The target is 30S ribosomal protein S15 from Halobacteria, a component of the small ribosomal subunit; the sequence used may cover only one domain. The site considered here spans helical stretches and neighboring loops, with a mixture of charged and hydrophobic side chains.

Target sequence: MEERVVELAEAGHSPSEIGVKLRDEGVNGTPVPDVSLATGKKVTEILEEHDAEPELPEDLRNLMERAVRLREHMDENPGDHQNKRALQNSEAKIRRLVDYYRGDELDETFTYSYDAAVDLLE

Starting antibody Fv: VH: QVQLQQSGPEDVKPGASVKISCKASGYDDDDFDFIWNWVKQSPGKGLEWLAHIIFSVIIQYNPSLKSRATLTVDKSSSTVYLELRSLTSEDSSVYYCARLVLGGGGYYFDYWGQGTTVTVSS VL: DIVMTQTPSSLPVSLGDQASISCRSSQSGKKRGAKPRTEWYLQKPGQSPKLLIYKSSNLASGVPDRFSGSGSGTDFTLKISRVEAEDLGIYYCFQKSEDNRTFGAGTKLELK

Predicted structure:
Amino acid sequence: MEERVVELAEAGHSPSEIGVKLRDEGVNGTPVPDVSLATGKKVTEILEEHDAEPELPEDLRNLMERAVRLREHMDENPGDHQNKRALQNSEAKIRRLVDYYRGDELDETFTYSYDAAVDLLE
Amino acid sequence: QVQLQQSGPEDVKPGASVKISCKASGYDDDDFDFIWNWVKQSPGKGLEWLAHIIFSVIIQYNPSLKSRATLTVDKSSSTVYLELRSLTSEDSSVYYCARLVLGGGGYYFDYWGQGTTVTVSS
Amino acid sequence: DIVMTQTPSSLPVSLGDQASISCRSSQSGKKRGAKPRTEWYLQKPGQSPKLLIYKSSNLASGVPDRFSGSGSGTDFTLKISRVEAEDLGIYYCFQKSEDNRTFGAGTKLELK
């Protein structure tokens, strides 16, 4: 179980993505609907214990932090449509950099989403 | 096509500052500000990465610069600047700018400036 | 910190020879979520460097297919299937990590 968690993290999946993959694909064909119930540990705890916490390139991390802050500002200020365009532009830049790093500093299957960004930045 | 033209050679004394310009000219595309790098090449030595700027806003410096460097971008003139302060004889080198471009067909390539020789003489 | 060890430092060849250049990263830092890959640059005499290979094996635009890159983990190789005169110069490998960007010391490809 914990070995598979580490394998998925080394492939570039976020803790949230790992949980979903284990639920859907399982370990050795046996679905794992809840890693915490099966192991007594959160995915993030397992990764920390195996020194397998995901790393992001610093420049990508900085862009993702800016996008998260911008989205949080928009949630606090509904109706600010200029910030919606700024967020869309920021996310396009993130995806461009992800495409560049995919298969190099990032796993070939890495994808950007807001939820993945929040997971990886915490 | 696209060319990077750097400012001319600098002869300066220890403790001085220099500001090297790197101007993109010719046909340019949406990718102008994707990734710019600055690279140093000392006489008879190899290459040393100094800094990059990504999308004109995310800047990282090699720690060896010890906060003596500042990168800036003037998008209106398609020019990137590297300022180096508190120069010593160890800063005597050729300084290159380079930009990464996504080409037709989805393959990356780069453009480099011709290099700027900085000589710091005591 | 990453140390990039590039071998050989000098590679004398005849035109038409196959050439092989190695680059090894020290892996002294932690690597999670990705497997670092290399870029390869050529600096011809009197010219600026130029990107040949990115992501260990992808040819940059305009680079002839006699160049190939390979490797994974800590060991990477650039190969030239048939050396031409325009291939002479100094080859550098380059690796990025979260907080480190490091060139190898270079390999001079030169005529015997």
């Amino acid at each position: 179980m914990e070995e598979r968690v580490v394998e998925l993290a080394e492939a570039g999946h976020s803790p949230s993505e790992i949980g979903v993959k284990l639920r859907d694909e399982g370990v050795n064909g046996t679905p794992v609907p809840d890693v915490s119930l099966a192991t007594g540990k959160k995915v993030t705890e397992i990764l920390e214990e195996h020194d397998a916490e995901p790393e992001l390139p610093e420049d990508l991390r900085n862009l993702m932090e800016r996008a998260v802050r911008l989205r949080e500002h928009m949630d606090e200020n509904p109706g600010d449509h200029q910030n919606k365009r700024a967020l869309q532009n920021s996310e396009a830049k993130i995806r461009r950099l992800v495409d560049y790093y995919r298969g190099d500093e990032l796993d070939e299957t890495f994808t950007y989403s807001y939820d993945a960004a929040v997971d990886l930045l915490e | 096509q696209v060319q990077l033209q750097q400012s001319g050679p600098e002869d300066v004394k220890p403790g001085a500052s220099v500001k090297i310009s790197c101007k993109a000219s010719g046909y340019d595309d949406d990718d102008f500000d994707f990734i710019w790098n600055w690279v140093k090449q000392s006489p008879g030595k190899g290459l040393e990465w100094l800094a990059h700027i990504i999308f004109s806003v995310i800047i990282q410096y090699n720690p060896s610069l010890k906060s003596r460097a500042t990168l800036t971008v003037d998008k209106s003139s398609s020019t990137v600047y590297l300022e180096l302060r508190s120069l010593t004889s160890e800063d005597s080198s050729v300084y290159y700018c380079a930009r990464l471009v996504l080409g037709g067909g989805g393959y990356y390539f780069d453009y480099w400036g011709q290099g700027t020789t900085v000589t710091v003489s005591s | 910190d990453i140390v990039m060890t590039q071998t050989p430092s000098s590679l004398p060849v005849s035109l038409g020879d196959q050439a092989s250049i190695s680059c090894r990263s020290s892996q002294s830092g932690k690597k999670r979520g990705a497997k670092p890959r290399t870029e390869w640059y050529l600096q011809k005499p009197g010219q600026s460097p130029k990107l040949l290979i990115y992501k260990s094996s992808n040819l940059a635009s305009g680079v002839p297919d006699r160049f190939s890159g390979s490797g994974s983990g800590t060991d990477f190789t650039l190969k030239i299937s048939r050396v031409e005169a325009e291939d002479l110069g100094i080859y550098y490998c380059f690796q990025k990590s979260e907080d480190n960007r490091t060139f190898g010391a270079g390999t001079k490809l030169e005529l015997k």

All structures and outcomes here were computed, and no affinity was measured. Heavy- and light-chain residues carry the prefixes H: and L:, target residues carry none, and numbering runs sequentially along each chain. Each candidate was built from, and compared with, the best design so far, called the parent.

## Candidate 1

H:Ile35 to Glu in CDR-H1 was paired with H:Leu100 to Ile in CDR-H3. The starting design had no reliable pose, so neither residue had known contacts. According to the prediction, the pair made the binder worse at holding the target. The candidate also lacked a reliable pose, leaving the cause unexplained.

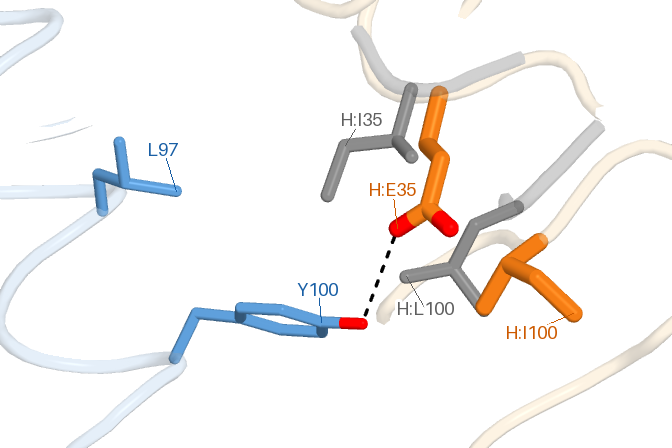
H:Ile35 to Glu and H:Leu100 to Ile near Leu97 and Tyr100, with old side chains gray, new ones orange and target residues blue. The close-ups each come from a single predicted structure, whose polar contacts are dashed; some don't hold up in repeat predictions, and the text doesn't count them.

## Candidate 2

L:Arg32 to Lys and L:Arg37 to Ser both altered CDR-L1, still without a pose to define contacts. Per the model, binding moved upward, and this became the parent. A pose emerged in which L:Ser37 hydrogen-bonded to and packed against Asp104, while L:Lys32 grazed Asp51 and Glu55. A small hydroxyl group plausibly suited the acidic loop, though neither change was tested alone.

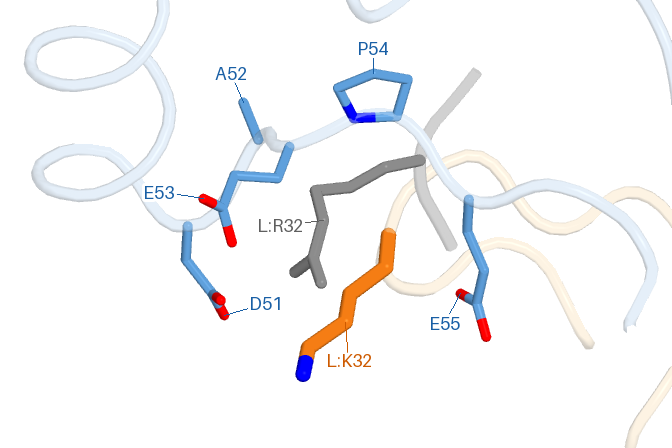
L:Arg32 to Lys beside the target segment from Asp51 to Glu55.

## Candidate 3

H:Phe55 to Ala removed a CDR-H2 ring that lay against Leu63, Lys93 and Arg96. Computed binding was weaker, and the pose became uncertain. A methyl group probably could not cover the leucine and the hydrocarbon stems of the two basic residues.

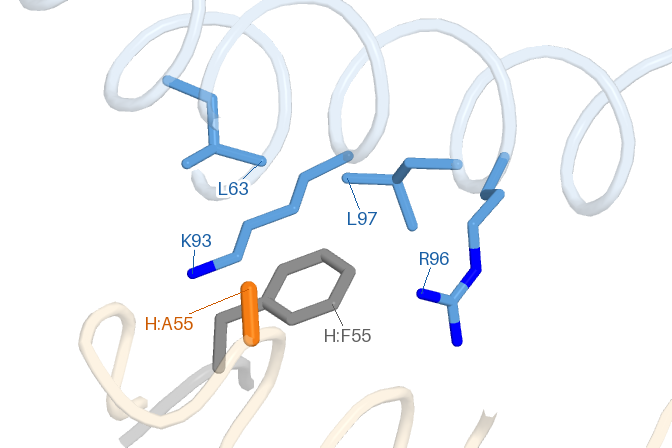
H:Phe55 to Ala with Leu63, Lys93, Arg96 and Leu97.

## Candidate 4

L:Lys35 to Asn in CDR-L1 accompanied L:Glu98 to Asp in CDR-L3. The lysine had packed against Asp104, and the glutamate had sat near the like-charged Glu58. Predicted affinity held about steady, and the parent stayed. L:Asn35 only brushed Gly103 and Asp104, L:Asp98 met Pro57 but approached Glu105, and H:Ile54 gained contact with Leu97. One repulsion had apparently been traded for another.

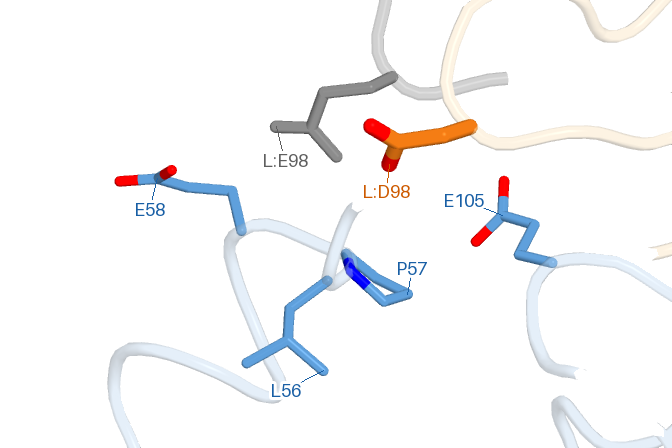
L:Glu98 to Asp with Pro57, Glu58 and Glu105.

## Candidate 5

H:Gln60 to Ile replaced a CDR-H2 residue that just reached Asp59. In the model, the variant performed on par with the parent and was not kept. The isoleucine packed against Glu58 and Asp59, and H:Ile54 again reached Leu97. Hydrocarbon laid against acidic residues probably offered little.

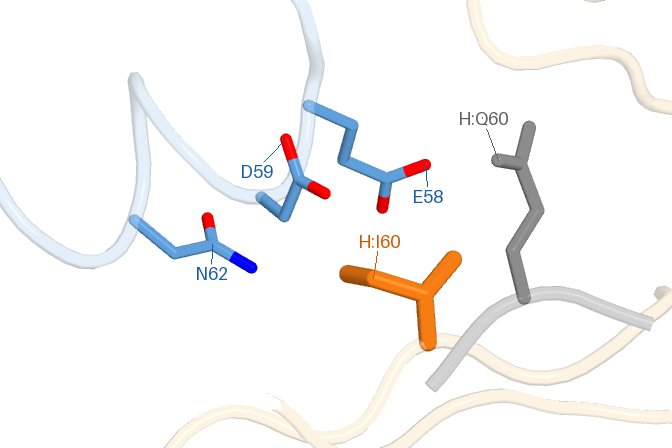
H:Gln60 to Ile with Glu58, Asp59 and Asn62.

## Candidate 6

H:Phe34 to Pro in CDR-H1 came with H:Tyr108 to His in CDR-H3. Both rings had rested on Tyr100, and the phenylalanine also on Leu97. The candidate was predicted to come out far behind the parent, without a dependable pose. Lost packing or a proline-constrained backbone could have been responsible.

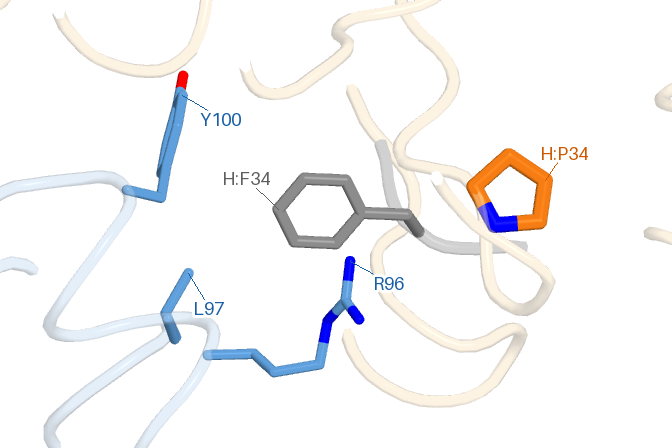
H:Phe34 to Pro with Arg96, Leu97 and Tyr100.

## Candidate 7

H:Phe34 to Ile was combined with H:Ile58 to Tyr in CDR-H2. The former position had covered Leu97 and Tyr100, the latter Asp59 and Leu63. The prediction made this binder far worse at holding the target, with no settled pose. Isoleucine may have been a poor substitute for a flat ring, or tyrosine may have fitted badly.

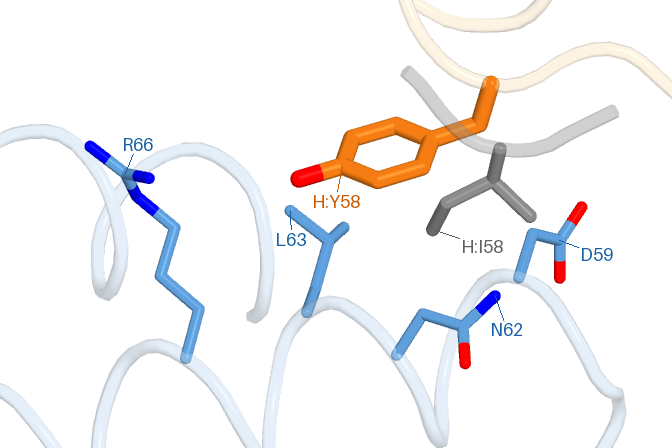
H:Ile58 to Tyr with Asp59, Asn62, Leu63 and Arg66.

## Candidate 8

H:Phe55 to Gln revisited the ring on Leu63, Lys93 and Arg96. Modelled binding moved downward, and the pose was again uncertain. Since both alanine and glutamine fell short, this patch seemed to need a broad nonpolar surface.

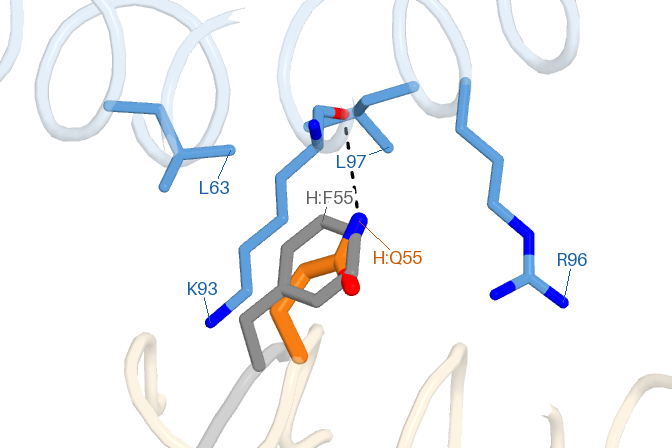
H:Phe55 to Gln with Leu63, Lys93, Arg96 and Leu97.

## Candidate 9

H:Asp31 to Glu lengthened a CDR-H1 residue salt-bridged to Arg96. Alongside it, L:Lys55 to Ile replaced a CDR-L2 residue that touched Asp104 and hydrogen-bonded to the backbone of Asp99, Tyr100 and Arg102. Computed binding was much weaker, with no trustworthy pose. A lysine amine suits the exposed carbonyls at a helix end, and isoleucine cannot donate such bonds, although the longer acid may also have contributed.

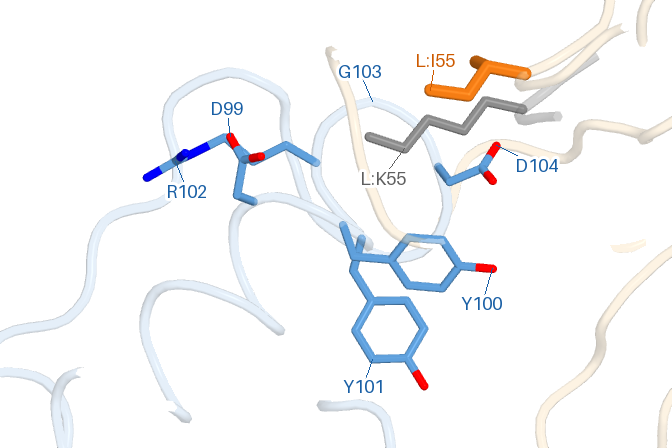
L:Lys55 to Ile beside Asp99 through Asp104, with variant and parent superposed.

## Candidate 10

H:Asp33 to Phe altered a CDR-H1 residue with no consistent target contact. Predicted affinity went down, and the pose became unreliable. The contacts did not explain this; the aspartate may have helped shape its loop.

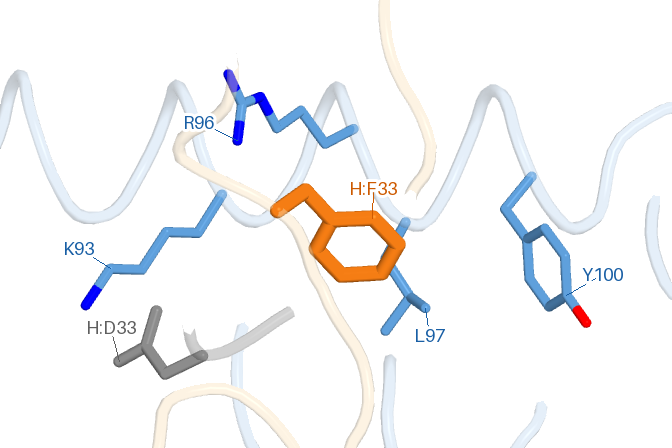
H:Asp33 to Phe near Lys93, Arg96, Leu97 and Tyr100, with variant and parent superposed.

## Candidate 11

L:Glu39 to Ile replaced a CDR-L1 residue that only skimmed Tyr100. The variant was predicted to perform far worse than the parent and had no clear pose. So light a contact hardly explained the loss, which may have reflected a structural role within the antibody.

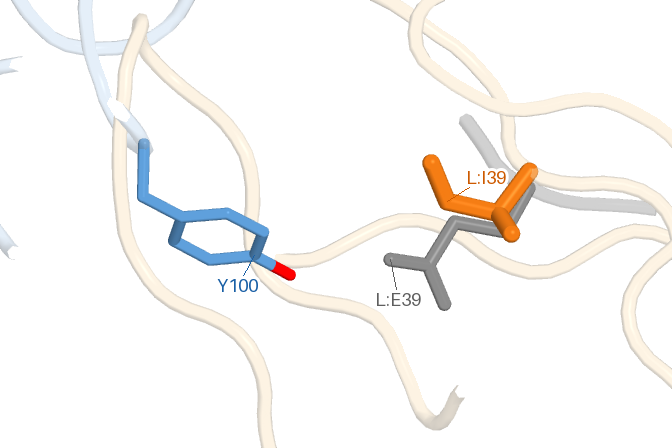
L:Glu39 to Ile near Tyr100, with variant and parent superposed.

## Candidate 12

L:Lys31 to Arg altered a CDR-L1 residue in marginal contact with Asp51 and Glu55. It was predicted to come out ahead and became the parent. The arginine formed a salt bridge with Glu105, hydrogen-bonded to the backbone of Glu55 and Glu105, and packed along Glu55, Leu56 and Pro57. L:Lys32 also gained a bond to the Asp51 backbone and packing against Glu55. With the charge unchanged, the gain probably came from arginine's reach and multiple hydrogen-bond donors, which let it span two loops.

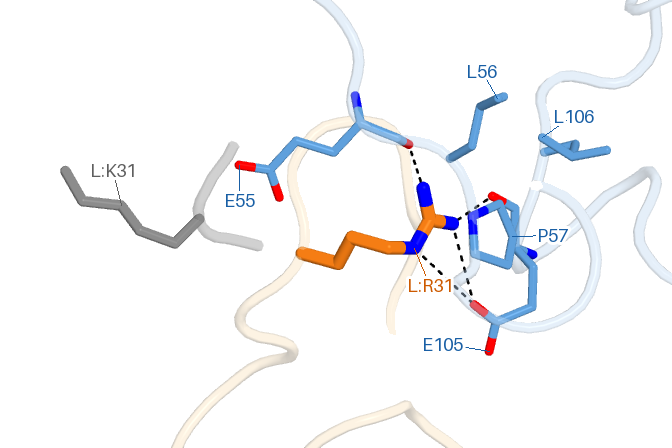
L:Lys31 to Arg with Glu55, Leu56, Pro57 and Glu105, the two designs superposed.

## Candidate 13

H:Tyr108 to Lys removed a ring from Tyr100. L:Lys32 to Gln simultaneously neutralized a residue that held Asp51 by a salt bridge and a backbone hydrogen bond, and lay against Glu55. According to the prediction, the binder became far worse at holding the target, and no firm pose remained. Either the lost charge pair or the lost flat surface could have mattered.

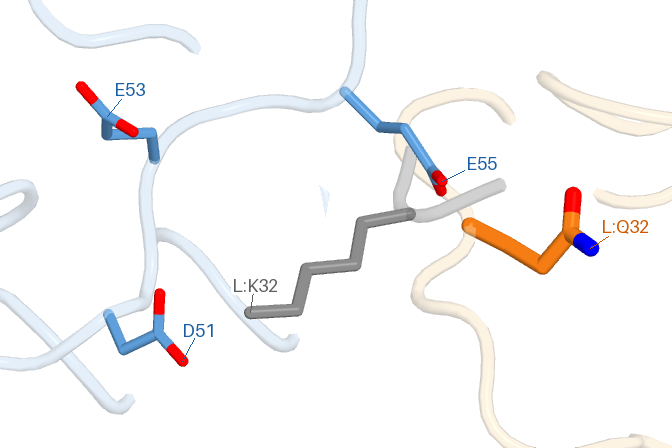
L:Lys32 to Gln with Asp51, Glu53 and Glu55.

## Candidate 14

H:Phe34 to Pro returned, now with L:Gly33 to Ala in CDR-L1. The ring had covered Arg96, Leu97 and Tyr100, while the glycine had lightly touched Asp104 through Asp107. Per the model, binding moved sharply downward, and the pose was unresolved. Proline was the common factor with candidate 6, but alanine might also have restricted its own loop.

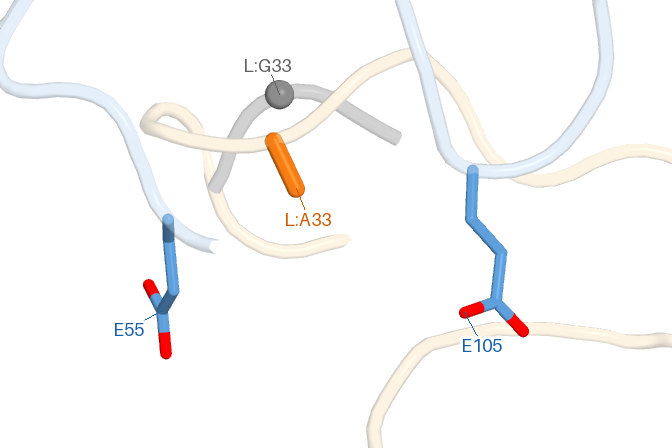
L:Gly33 to Ala near Glu55 and Glu105.

## Candidate 15

H:Phe34 to Tyr added a hydroxyl to the ring on Arg96, Leu97 and Tyr100, and H:Leu100 to Phe enlarged another residue packed against Tyr100. Computed binding was weaker. Neither new side chain kept a consistent target contact, the Arg96 salt bridge passed from H:Asp31 to H:Asp33, and H:Phe55 reached Leu97. The added bulk may have disturbed a close fit around Tyr100.

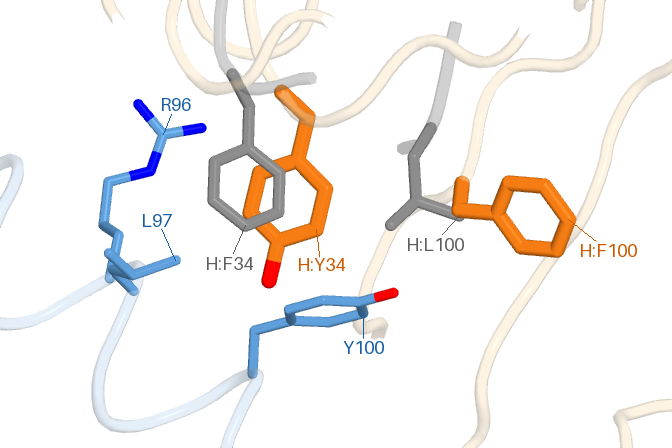
H:Phe34 to Tyr and H:Leu100 to Phe with Arg96, Leu97 and Tyr100.

## Candidate 16

H:Val57 to Glu put a charge on a CDR-H2 position that had packed against Arg66. Predicted affinity went up, and this became the parent. The glutamate formed salt bridges with both Arg66 and Lys93. Elsewhere, L:Lys30 paired with Glu105, and H:Lys75 no longer sat near the like-charged Lys93. A carboxylate likely complemented the two basic residues as valine could not.

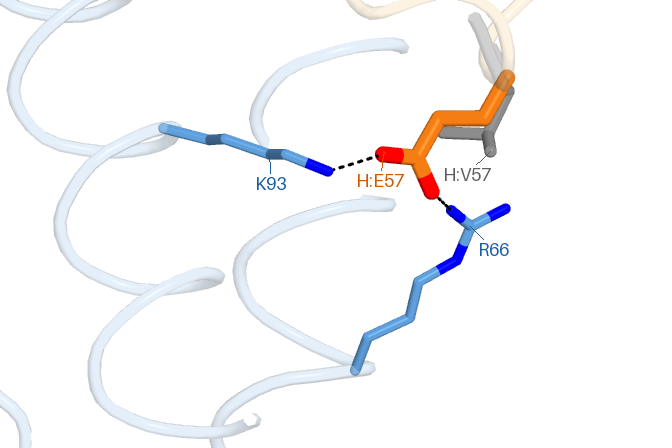
H:Val57 to Glu with Arg66 and Lys93.

## Candidate 17

H:Ile58 to Phe replaced a residue on Asp59 and Leu63, and H:Tyr108 to Arg replaced one on Arg96 and Tyr100. In the model, the variant performed better than the parent and was kept. H:Phe58 extended the packing to Asn62, while H:Arg108 retained only Tyr100. H:Phe55 gained Leu97 and H:Leu102 gained Tyr100, although H:Ile54 left Asp59 and L:Arg31 lost its packing, but not its salt bridge, with Glu105. The ring may have covered the helix more fully, and arginine's flat tip may have stood in for tyrosine, but their contributions were not separated.

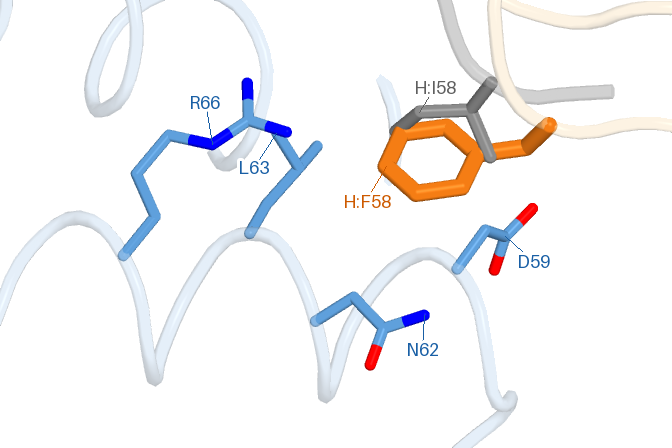
H:Ile58 to Phe with Asp59, Asn62, Leu63 and Arg66.

## What the predictions favored

Candidate 17 was the best overall, with a confidently modelled interface and far better predicted binding than the start. It carried L:Lys31 to Arg, L:Arg32 to Lys, L:Arg37 to Ser, H:Val57 to Glu, H:Ile58 to Phe and H:Tyr108 to Arg.

Final Fv: VH: QVQLQQSGPEDVKPGASVKISCKASGYDDDDFDFIWNWVKQSPGKGLEWLAHIIFSEFIQYNPSLKSRATLTVDKSSSTVYLELRSLTSEDSSVYYCARLVLGGGGYRFDYWGQGTTVTVSS VL: DIVMTQTPSSLPVSLGDQASISCRSSQSGKRKGAKPSTEWYLQKPGQSPKLLIYKSSNLASGVPDRFSGSGSGTDFTLKISRVEAEDLGIYYCFQKSEDNRTFGAGTKLELK

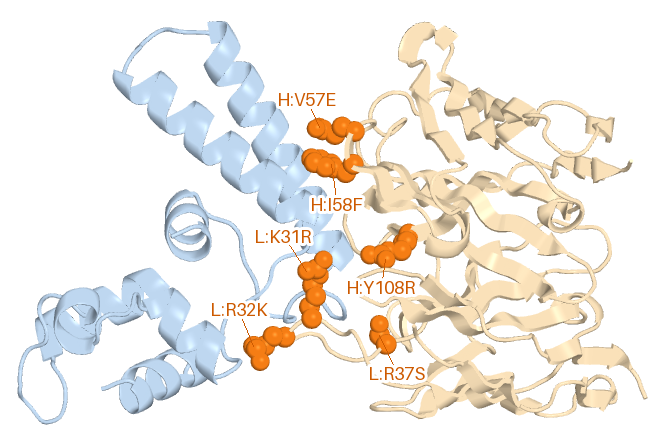
The final complex, with the target pale blue, the binder pale orange and the changed side chains as orange spheres.

On the helices, the predictions favored nonpolar packing bordered by acids. H:Phe55 and H:Phe58 covered Leu63, while H:Phe34, H:Ile35, H:Leu100, H:Leu102 and H:Arg108 surrounded Tyr100. H:Asp31 paired with Arg96, and H:Glu57 with Arg66 and Lys93.

Toward the acidic loops, they favored positive charges and hydrogen-bond donors: L:Arg31 at Glu105, L:Lys32 at Asp51, and L:Lys55 at the backbone of Asp99, Tyr100 and Arg102, with the small L:Ser37 against Asp104. The clearest individual evidence supported H:Phe55, H:Glu57 and L:Arg31.

The predictions argued against small or polar replacements for H:Phe55, and against hydrophobic replacements for H:Asp33 and L:Glu39, despite how little those two touched the target. Every candidate that replaced H:Phe34 or L:Lys55 also fared worse in the model, though always with a second change, so both were best left alone.